Mutational analysis of a nanobody designed against a Carboxydothermus nucleotidyltransferase domain protein

The starting design was a 124-residue nanobody (VHH) modelled against a mostly helical, glutamate-rich face of a nucleotidyltransferase domain protein from Carboxydothermus. All structures and binding effects described here were predicted by computation, not measured in a laboratory.

Target sequence: MVPYSEKDIIEQREWLKKRQKRQEEEQKILREEALSKAQEIAEFIREKYGVKDVYLFGSLADENAFFTPISDIDIFIAGKIEGSFFKLVAECVDLAVPFQVHIVLEEDAPASLVEKVYREGKKL

Starting nanobody: QVQLVESGGGLVQAGDSLRLACAASGITISTYDMGWFRQAPGKEREYIARINKVINYPYYADSVKGRYTISRDNAKNTAYLQMNSLKPEDTANYYCAANSKGLGTKDESYYDYWGQGTQVTVSS

Computed backbone of the complex, before any changes:
Amino acid sequence: MVPYSEKDIIEQREWLKKRQKRQEEEQKILREEALSKAQEIAEFIREKYGVKDVYLFGSLADENAFFTPISDIDIFIAGKIEGSFFKLVAECVDLAVPFQVHIVLEEDAPASLVEKVYREGKKL
Amino acid sequence: QVQLVESGGGLVQAGDSLRLACAASGITISTYDMGWFRQAPGKEREYIARINKVINYPYYADSVKGRYTISRDNAKNTAYLQMNSLKPEDTANYYCAANSKGLGTKDESYYDYWGQGTQVTVSS
Repeated sequence: MVPYSEKDIIEQREWLKKRQKRQEEEQKILREEALSKAQEIAEFIREKYGVKDVYLFGSLADENAFFTPISDIDIFIAGKIEGSFFKLVAECVDLAVPFQVHIVLEEDAPASLVEKVYREGKKL
Repeated sequence: QVQLVESGGGLVQAGDSLRLACAASGITISTYDMGWFRQAPGKEREYIARINKVINYPYYADSVKGRYTISRDNAKNTAYLQMNSLKPEDTANYYCAANSKGLGTKDESYYDYWGQGTQVTVSS
């Protein structure tokens, strides 16, 4: 193995810094796009299914968490819906593309999740 | 070359209806969220309505909800805005716009292509 020169080491460190900065900007853009999609989904749920309050939870709701291309948009629906939950989920999956979406009804959620959403969730 | 051409504007009386059309060329509107905006004299351009490309679901600004209906005909590559119960405050230049990213946003900066506008004047 040929050892790296001091110049090679410095260039590698600068390349890694540029790559990290680019990755951070890409993640910010991805998060912004996911948030926009979450708002569209919430508006749809409220209008079509008669819900007043929809919350974001999980990594997208936490400014300090990483949001990656495989992360879900996590949506919590407060109260009861008018209509079929199965149909609601299918429509939200279609709306969310290219993102993945996870929909939780309050009545189906564990109590600990309900408490966490009302404490730390982002109302959409 | 992308063109969006609005038509159907004109002078009408309060309480009347009008149907605006937006004929597209150079793009296939089925792959775009289509939107309508308006600009009254001396005011900033205002969001009116948009229709999601995937599930064909319409969204409306509060100022027109219940009076306006957005739709589209993918076979004719044309979007429509049906305007009912028109008021003098609806007087504006109406613009059609197309958004390729599918971000469900009211922000006009996300729209890639814009028409030249069609004037709607509602007399009292």

Residues are numbered sequentially along each chain, not by an antibody scheme. In CDR2, Val54 lay against target Asp94, Ile55 against Phe44 and Leu95, and Tyr57 against Phe44 and Lys48. Asn52 and Tyr59 hydrogen-bonded to target Glu40, with Asn52 also touching Leu95 and Tyr59 touching Glu43 and Phe44. Nanobody Arg50 and framework Lys65 formed salt bridges with target Glu43 and Glu47, respectively. In CDR3, the Gly102 backbone hydrogen-bonded to target Lys37, and Leu103 rested on target Glu33. Asp33 of CDR1 sat near the similarly charged target Glu40. Each round mutated the template, meaning the best design so far, and was compared with it.

Round 1. Together, p.Arg50Gln, p.Asn52His, p.Leu103Val and p.Gly104Asp were predicted to be severely damaging. The variant could not be placed reliably on the target. It lacked the charge that had paired Arg50 with target Glu43 and carried a new carboxylate at a position near target Glu40, but no single cause could be identified.

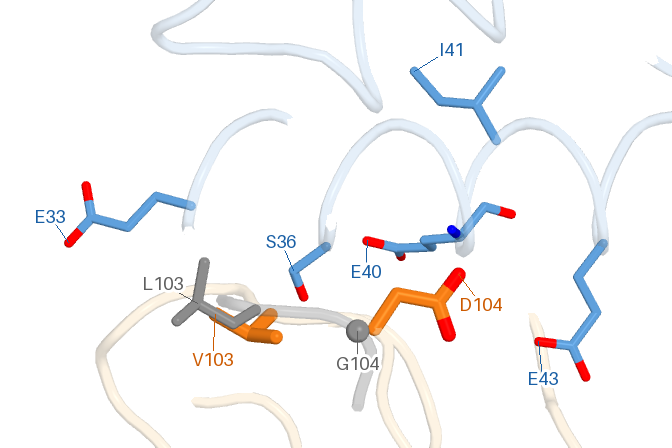
Mutations p.Gly104Asp and p.Leu103Val superposed on the template pose near target Glu33, Ser36 and Glu40, with old side chains gray, new ones orange and target residues blue. Throughout, dashed lines are the polar contacts of just the one model drawn; some don't hold up in repeat predictions, and the text doesn't count them.

Round 2. With p.Ile55Arg, predicted affinity decreased sharply. Ile55 had lain against target Phe44 and Leu95, whereas the variant had no dependable binding position. A long, charged side chain probably suited this nonpolar patch poorly.

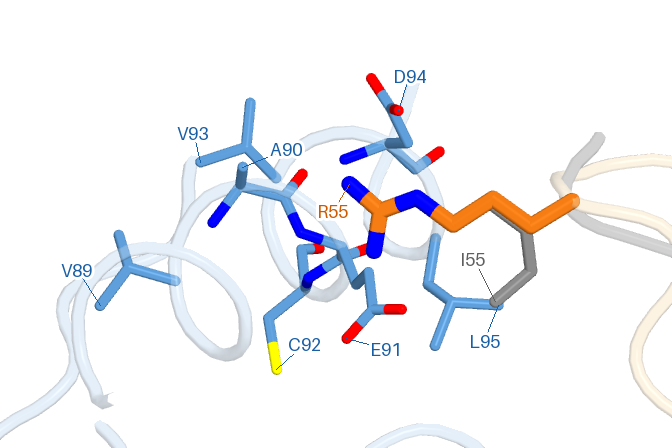
Mutation p.Ile55Arg superposed on the template pose near target Glu91, Asp94 and Leu95.

Round 3. The predicted effect of p.Ile55Thr was strongly negative, and the complex was again uncertain. Threonine is branched like isoleucine but smaller and polar, which suggested that target Phe44 and Leu95 needed more hydrocarbon surface than it offered.

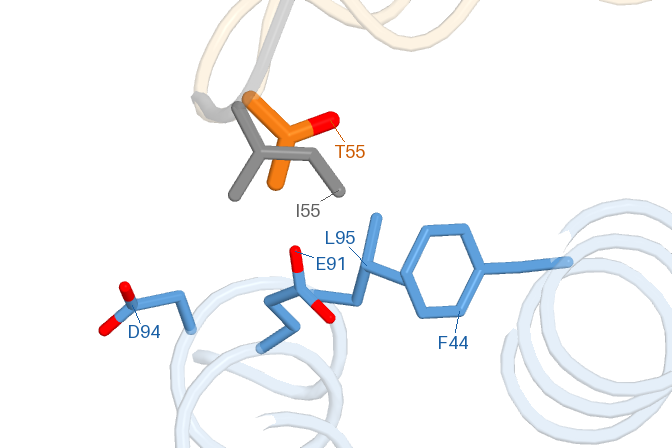
Mutation p.Ile55Thr superposed on the template pose near target Phe44 and Leu95.

Round 4. Mutation p.Tyr57Phe was predicted to improve binding greatly and entered the template. The ring stayed against target Phe44 and exchanged contact with Lys48 for Glu47. Nanobody Arg50 switched its salt bridge from target Glu43 to Glu40, and Lys65 gained one with Glu43. Thr105 replaced Asn52 in hydrogen bonding to target Glu40, and nanobody Asp33 no longer lay close to that residue. Removing a hydroxyl that made no hydrogen bond to the target may have let the interface settle more favorably.

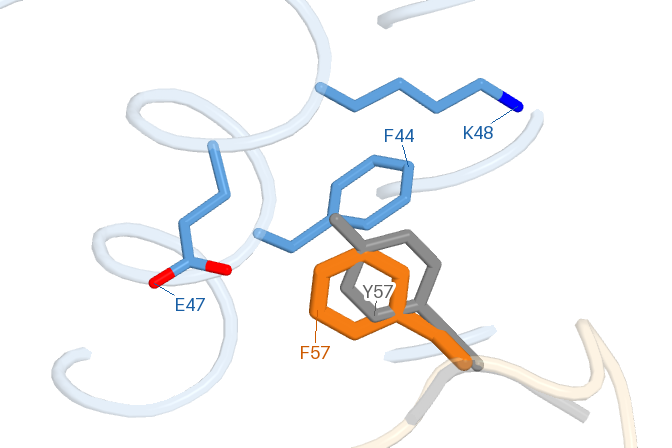
Mutation p.Tyr57Phe beside target Phe44, Glu47 and Lys48.

Round 5. Mutation p.Tyr59Phe was predicted to be tolerated, with essentially no change, and was not adopted. Position 59 lost its hydrogen bond to the target Glu40 backbone, but the ring stayed against Glu40 and Glu43 and added Phe44. Nanobody Lys106 replaced Lys65 as the partner of target Glu43, while Thr105 lost its bond to target Glu40 and Asp33 moved back toward it. The hydroxyl appeared dispensable.

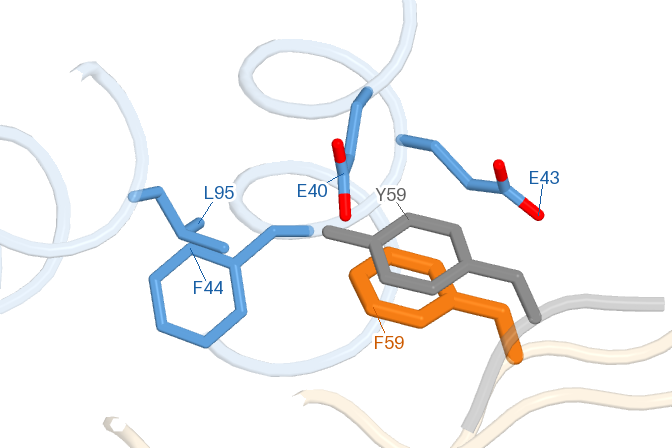
Mutation p.Tyr59Phe beside target Glu40, Glu43 and Phe44.

Round 6. The combination of p.Arg50Lys, p.Val54His, p.Tyr59Phe and p.Thr105His was predicted to be highly advantageous, and all four were carried forward. Lys50 kept the salt bridge to target Glu40 and also lay against it. His54 reached beyond target Asp94 to Val97, and Phe59 added Phe44. Where Thr105 had hydrogen-bonded to target Glu40, His105 rested on it and bonded to Glu43. Nanobody Asn52 regained its bond to Glu40, although Asp33 again lay near that carboxylate. Because p.Tyr59Phe alone had been neutral, the gain probably involved the other mutations, whose contributions could not be separated.

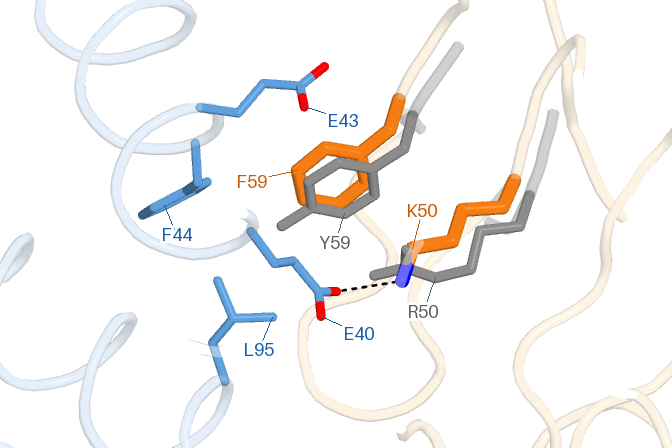
Mutations p.Tyr59Phe and p.Arg50Lys beside target Glu40, Glu43 and Phe44.

Round 7. Mutation p.Gly102Lys was predicted to impair binding severely. The Gly102 backbone had hydrogen-bonded to target Lys37, but Lys102 made no persistent contact. The nanobody's Gly104 backbone also lost a bond to target Ser36, and His105 no longer rested on Glu40. Added bulk, perhaps with repulsion from Lys37, may have displaced CDR3.

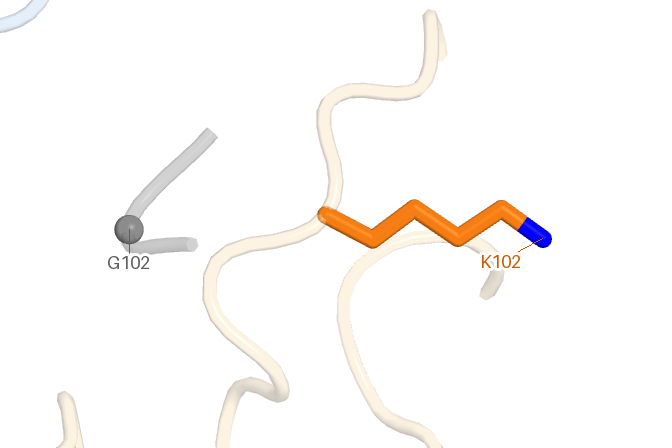
Mutation p.Gly102Lys, with the template superposed on the new pose and no target residue near enough to be drawn.

Round 8. Predicted affinity decreased greatly with p.Gly104Asp. Aspartate touched and hydrogen-bonded to target Ser36, replacing the glycine backbone bond. However, nanobody Asn52 and His105 lost their bonds to target Glu40 and Glu43, and Phe57 lost contact with Glu47. An extra carboxylate on this acidic face may have unsettled the surrounding network.

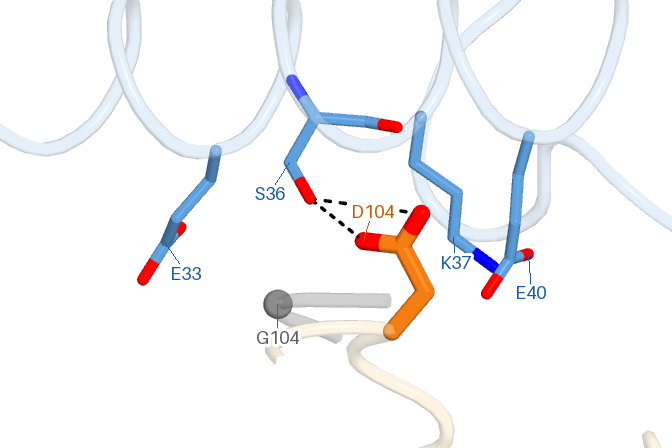
Mutation p.Gly104Asp beside target Glu33, Ser36, Lys37 and Glu40.

Round 9. For p.Asn52Gln, p.Phe59Asn, p.Gly104Ile and p.Tyr110Ile together, the predicted effect was strongly negative. No credible arrangement of the complex emerged. The set removed the ring covering target Glu40, Glu43 and Phe44, as well as the tyrosine that had by then come to touch and hydrogen-bond to target Glu33. Either loss, or the added bulk at positions 52 and 104, could have contributed.

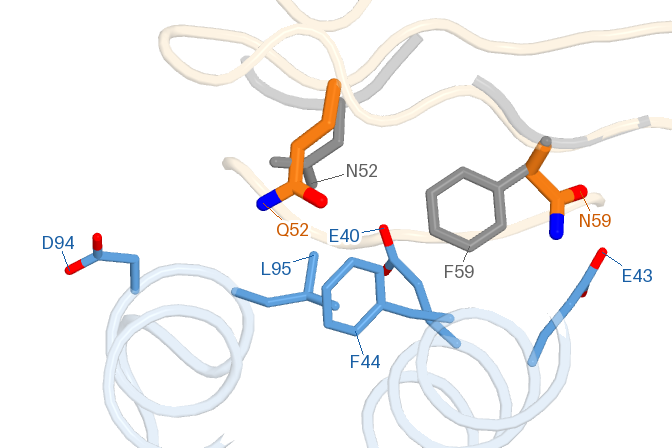
Mutations p.Phe59Asn and p.Asn52Gln superposed on the template pose near target Glu40, Phe44 and Leu95.

Round 10. Mutation p.Ile55Asn was predicted to impair binding. Ile55 had contacted target Phe44, Glu91 and Leu95, whereas asparagine only grazed Phe44. As with arginine and threonine, a polar side chain appeared unable to replace the nonpolar packing.

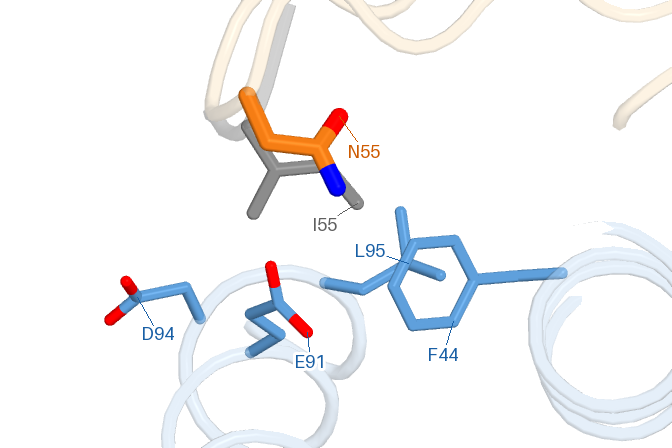
Mutation p.Ile55Asn beside target Phe44, Glu91 and Leu95.

Round 11. Combining p.Asp33Glu, p.Asn52Asp, p.Ile55Val and p.Gly104Tyr was predicted to be severely damaging. The variant's placement was unreliable. Asp52 put a negative charge where asparagine had hydrogen-bonded to target Glu40, Val55 offered less surface to target Phe44 and Leu95, and Tyr104 added bulk near target Ser36. Each was a plausible but unisolated liability.

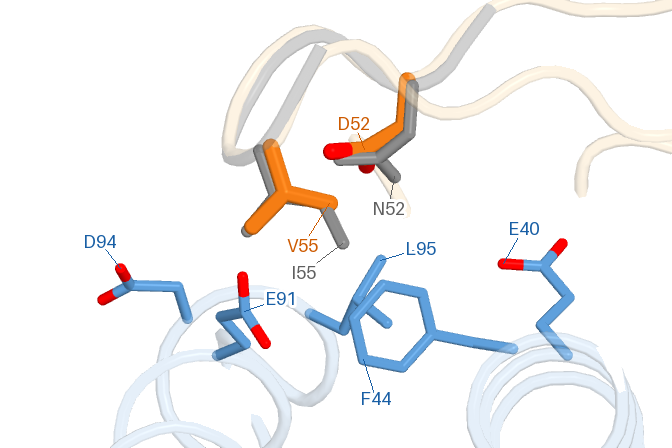
Mutations p.Ile55Val and p.Asn52Asp near target Glu40, Phe44 and Leu95.

Round 12. With p.Phe59Ile, predicted affinity decreased substantially. Isoleucine still touched target Glu40 but no longer reached Glu43 or Phe44. Nanobody His54, Phe57 and Gly104 also lost contact with target Val97, Lys48 and Ser36, respectively. Since tyrosine and phenylalanine had performed alike, the position appeared to need a broad, flat ring and not merely hydrophobicity.

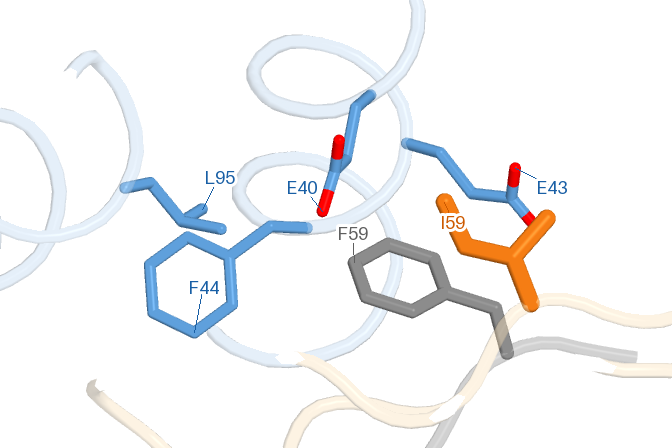
Mutation p.Phe59Ile beside target Glu40, Glu43 and Phe44.

Round 13. Mutations p.Asp33Thr, p.Phe57Tyr, p.Gly102Glu and p.Tyr110Ser were jointly predicted to impair binding severely. The model gave no trustworthy complex. The set reversed the favorable change of round 4, added a side chain at the backbone contact with target Lys37 and removed the ring on target Glu33. Any benefit from removing the nanobody's negative charge near target Glu40 could not be assessed.

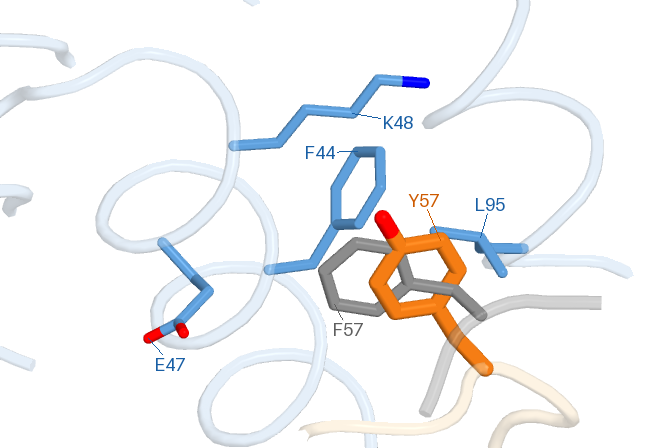
Mutation p.Phe57Tyr near target Phe44, Glu47 and Lys48.

Round 14. The predicted effect of p.Phe57Leu, p.Phe59Leu, p.Gly102Leu and p.Tyr110Asn was strongly negative, leaving the binding position unresolved. Both CDR2 rings on target Phe44 were removed, along with the ring on target Glu33 and the glycine beside target Lys37. The result agreed with a preference for aromatic packing but did not isolate it.

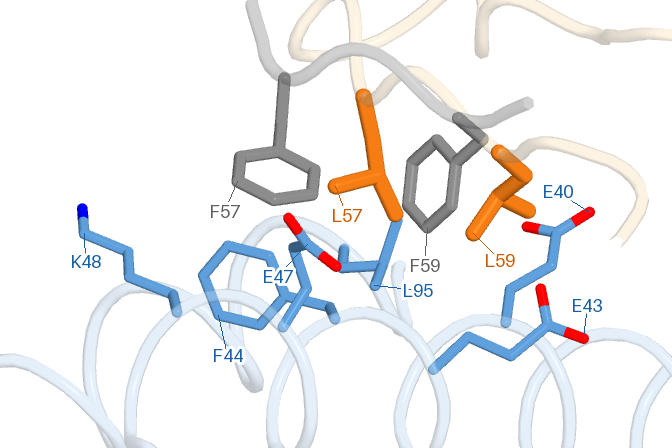
Mutations p.Phe57Leu and p.Phe59Leu near target Glu40, Glu43, Phe44 and Glu47.

Round 15. Mutation p.Gly102Thr was predicted to be highly damaging. Threonine kept the backbone bond to target Lys37 and added a bond to the target Val97 backbone, but nanobody Gly104 and His105 lost theirs to target Ser36 and Glu43. Like lysine, this small, uncharged residue disturbed neighboring contacts, suggesting that the loop's shape depended on glycine.

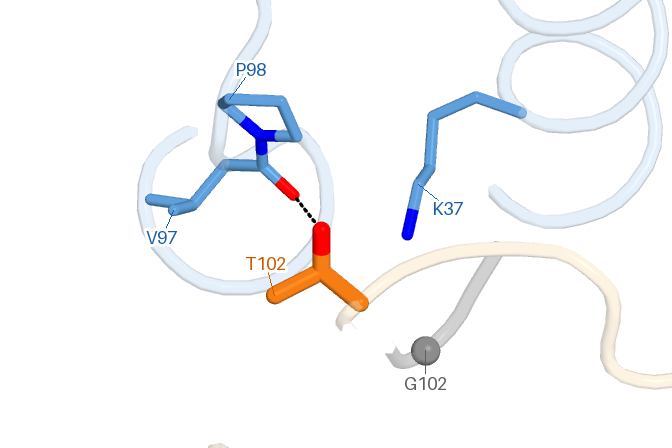
Mutation p.Gly102Thr beside target Lys37, Val97 and Pro98.

Round 16. Predicted affinity decreased steeply with p.Asp33Glu, p.Asn52Lys, p.Phe59Leu and p.Gly104Asn. No reliable complex was obtained. Although lysine could in principle pair with target Glu40, it may have been too long for the space Asn52 occupied between Glu40 and Leu95. The simultaneous loss of nanobody Phe59 and Gly104 left the cause open.

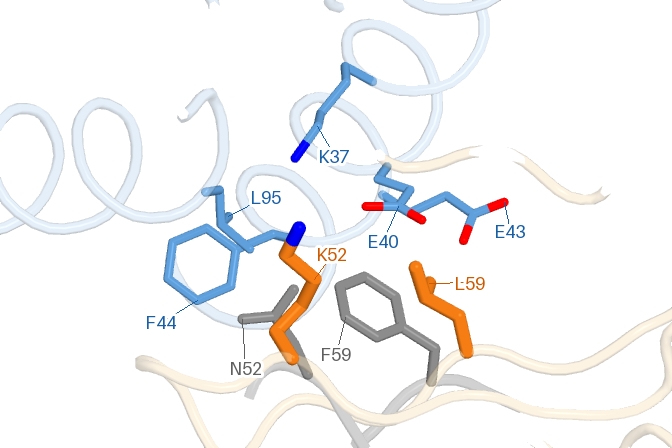
Mutations p.Asn52Lys and p.Phe59Leu near target Glu40, Phe44 and Leu95.

Round 17. Together, p.Ile55Phe, p.Phe57Trp, p.Gly102Ala and p.Gly104Lys were predicted to impair binding greatly. Phe55 kept the isoleucine's contacts and added target Asp94, while Trp57 kept target Phe44 and Lys48 but lost Glu47. Ala102 preserved the backbone bond to target Lys37, and Lys104 touched target Glu33 instead of bonding to Ser36. Nanobody His105 shifted its bond from target Glu43 to Glu40, which Asn52 released. The larger side chains may collectively have pushed the loops out of their favored positions.

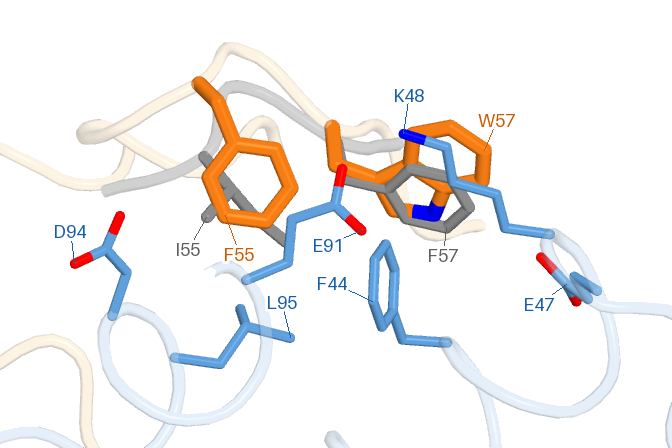
Mutations p.Ile55Phe and p.Phe57Trp beside target Phe44, Lys48, Asp94 and Leu95.

The best design was the round 6 template, carrying p.Arg50Lys, p.Val54His, p.Tyr57Phe, p.Tyr59Phe and p.Thr105His. Its interface was modelled with confidence, and its predicted binding was far better than that of the starting design.

Final nanobody: QVQLVESGGGLVQAGDSLRLACAASGITISTYDMGWFRQAPGKEREYIAKINKHINFPFYADSVKGRYTISRDNAKNTAYLQMNSLKPEDTANYYCAANSKGLGHKDESYYDYWGQGTQVTVSS

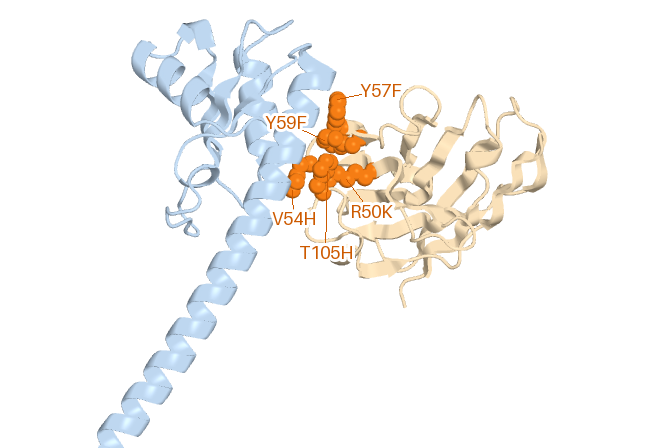
The final complex, with the target pale blue, the nanobody pale orange and side chains that differ from the start shown as orange spheres.

Overall, the predictions favored nonpolar CDR2 side chains around target Phe44 and Leu95: isoleucine at nanobody position 55, phenylalanine over tyrosine at 57, and either ring at 59. Around this core, the best model met target Glu40, Glu43 and Glu47 with the positive charges of nanobody Lys50, Lys106 and Lys65 and the hydrogen bonds of Asn52 and His105. At the edges, nanobody His54 covered target Asp94 and Val97, and Leu103 and Tyr110 covered target Glu33, although none of these charged, hydrogen-bonding or edge residues was tested alone. In CDR3, the predictions favored glycine at 102 and 104, whose backbones bonded to target Lys37 and Ser36. They argued against polar or charged residues at 55, loss of the ring at 59, and side chains added at either glycine, even when the new residue made a hydrogen bond of its own.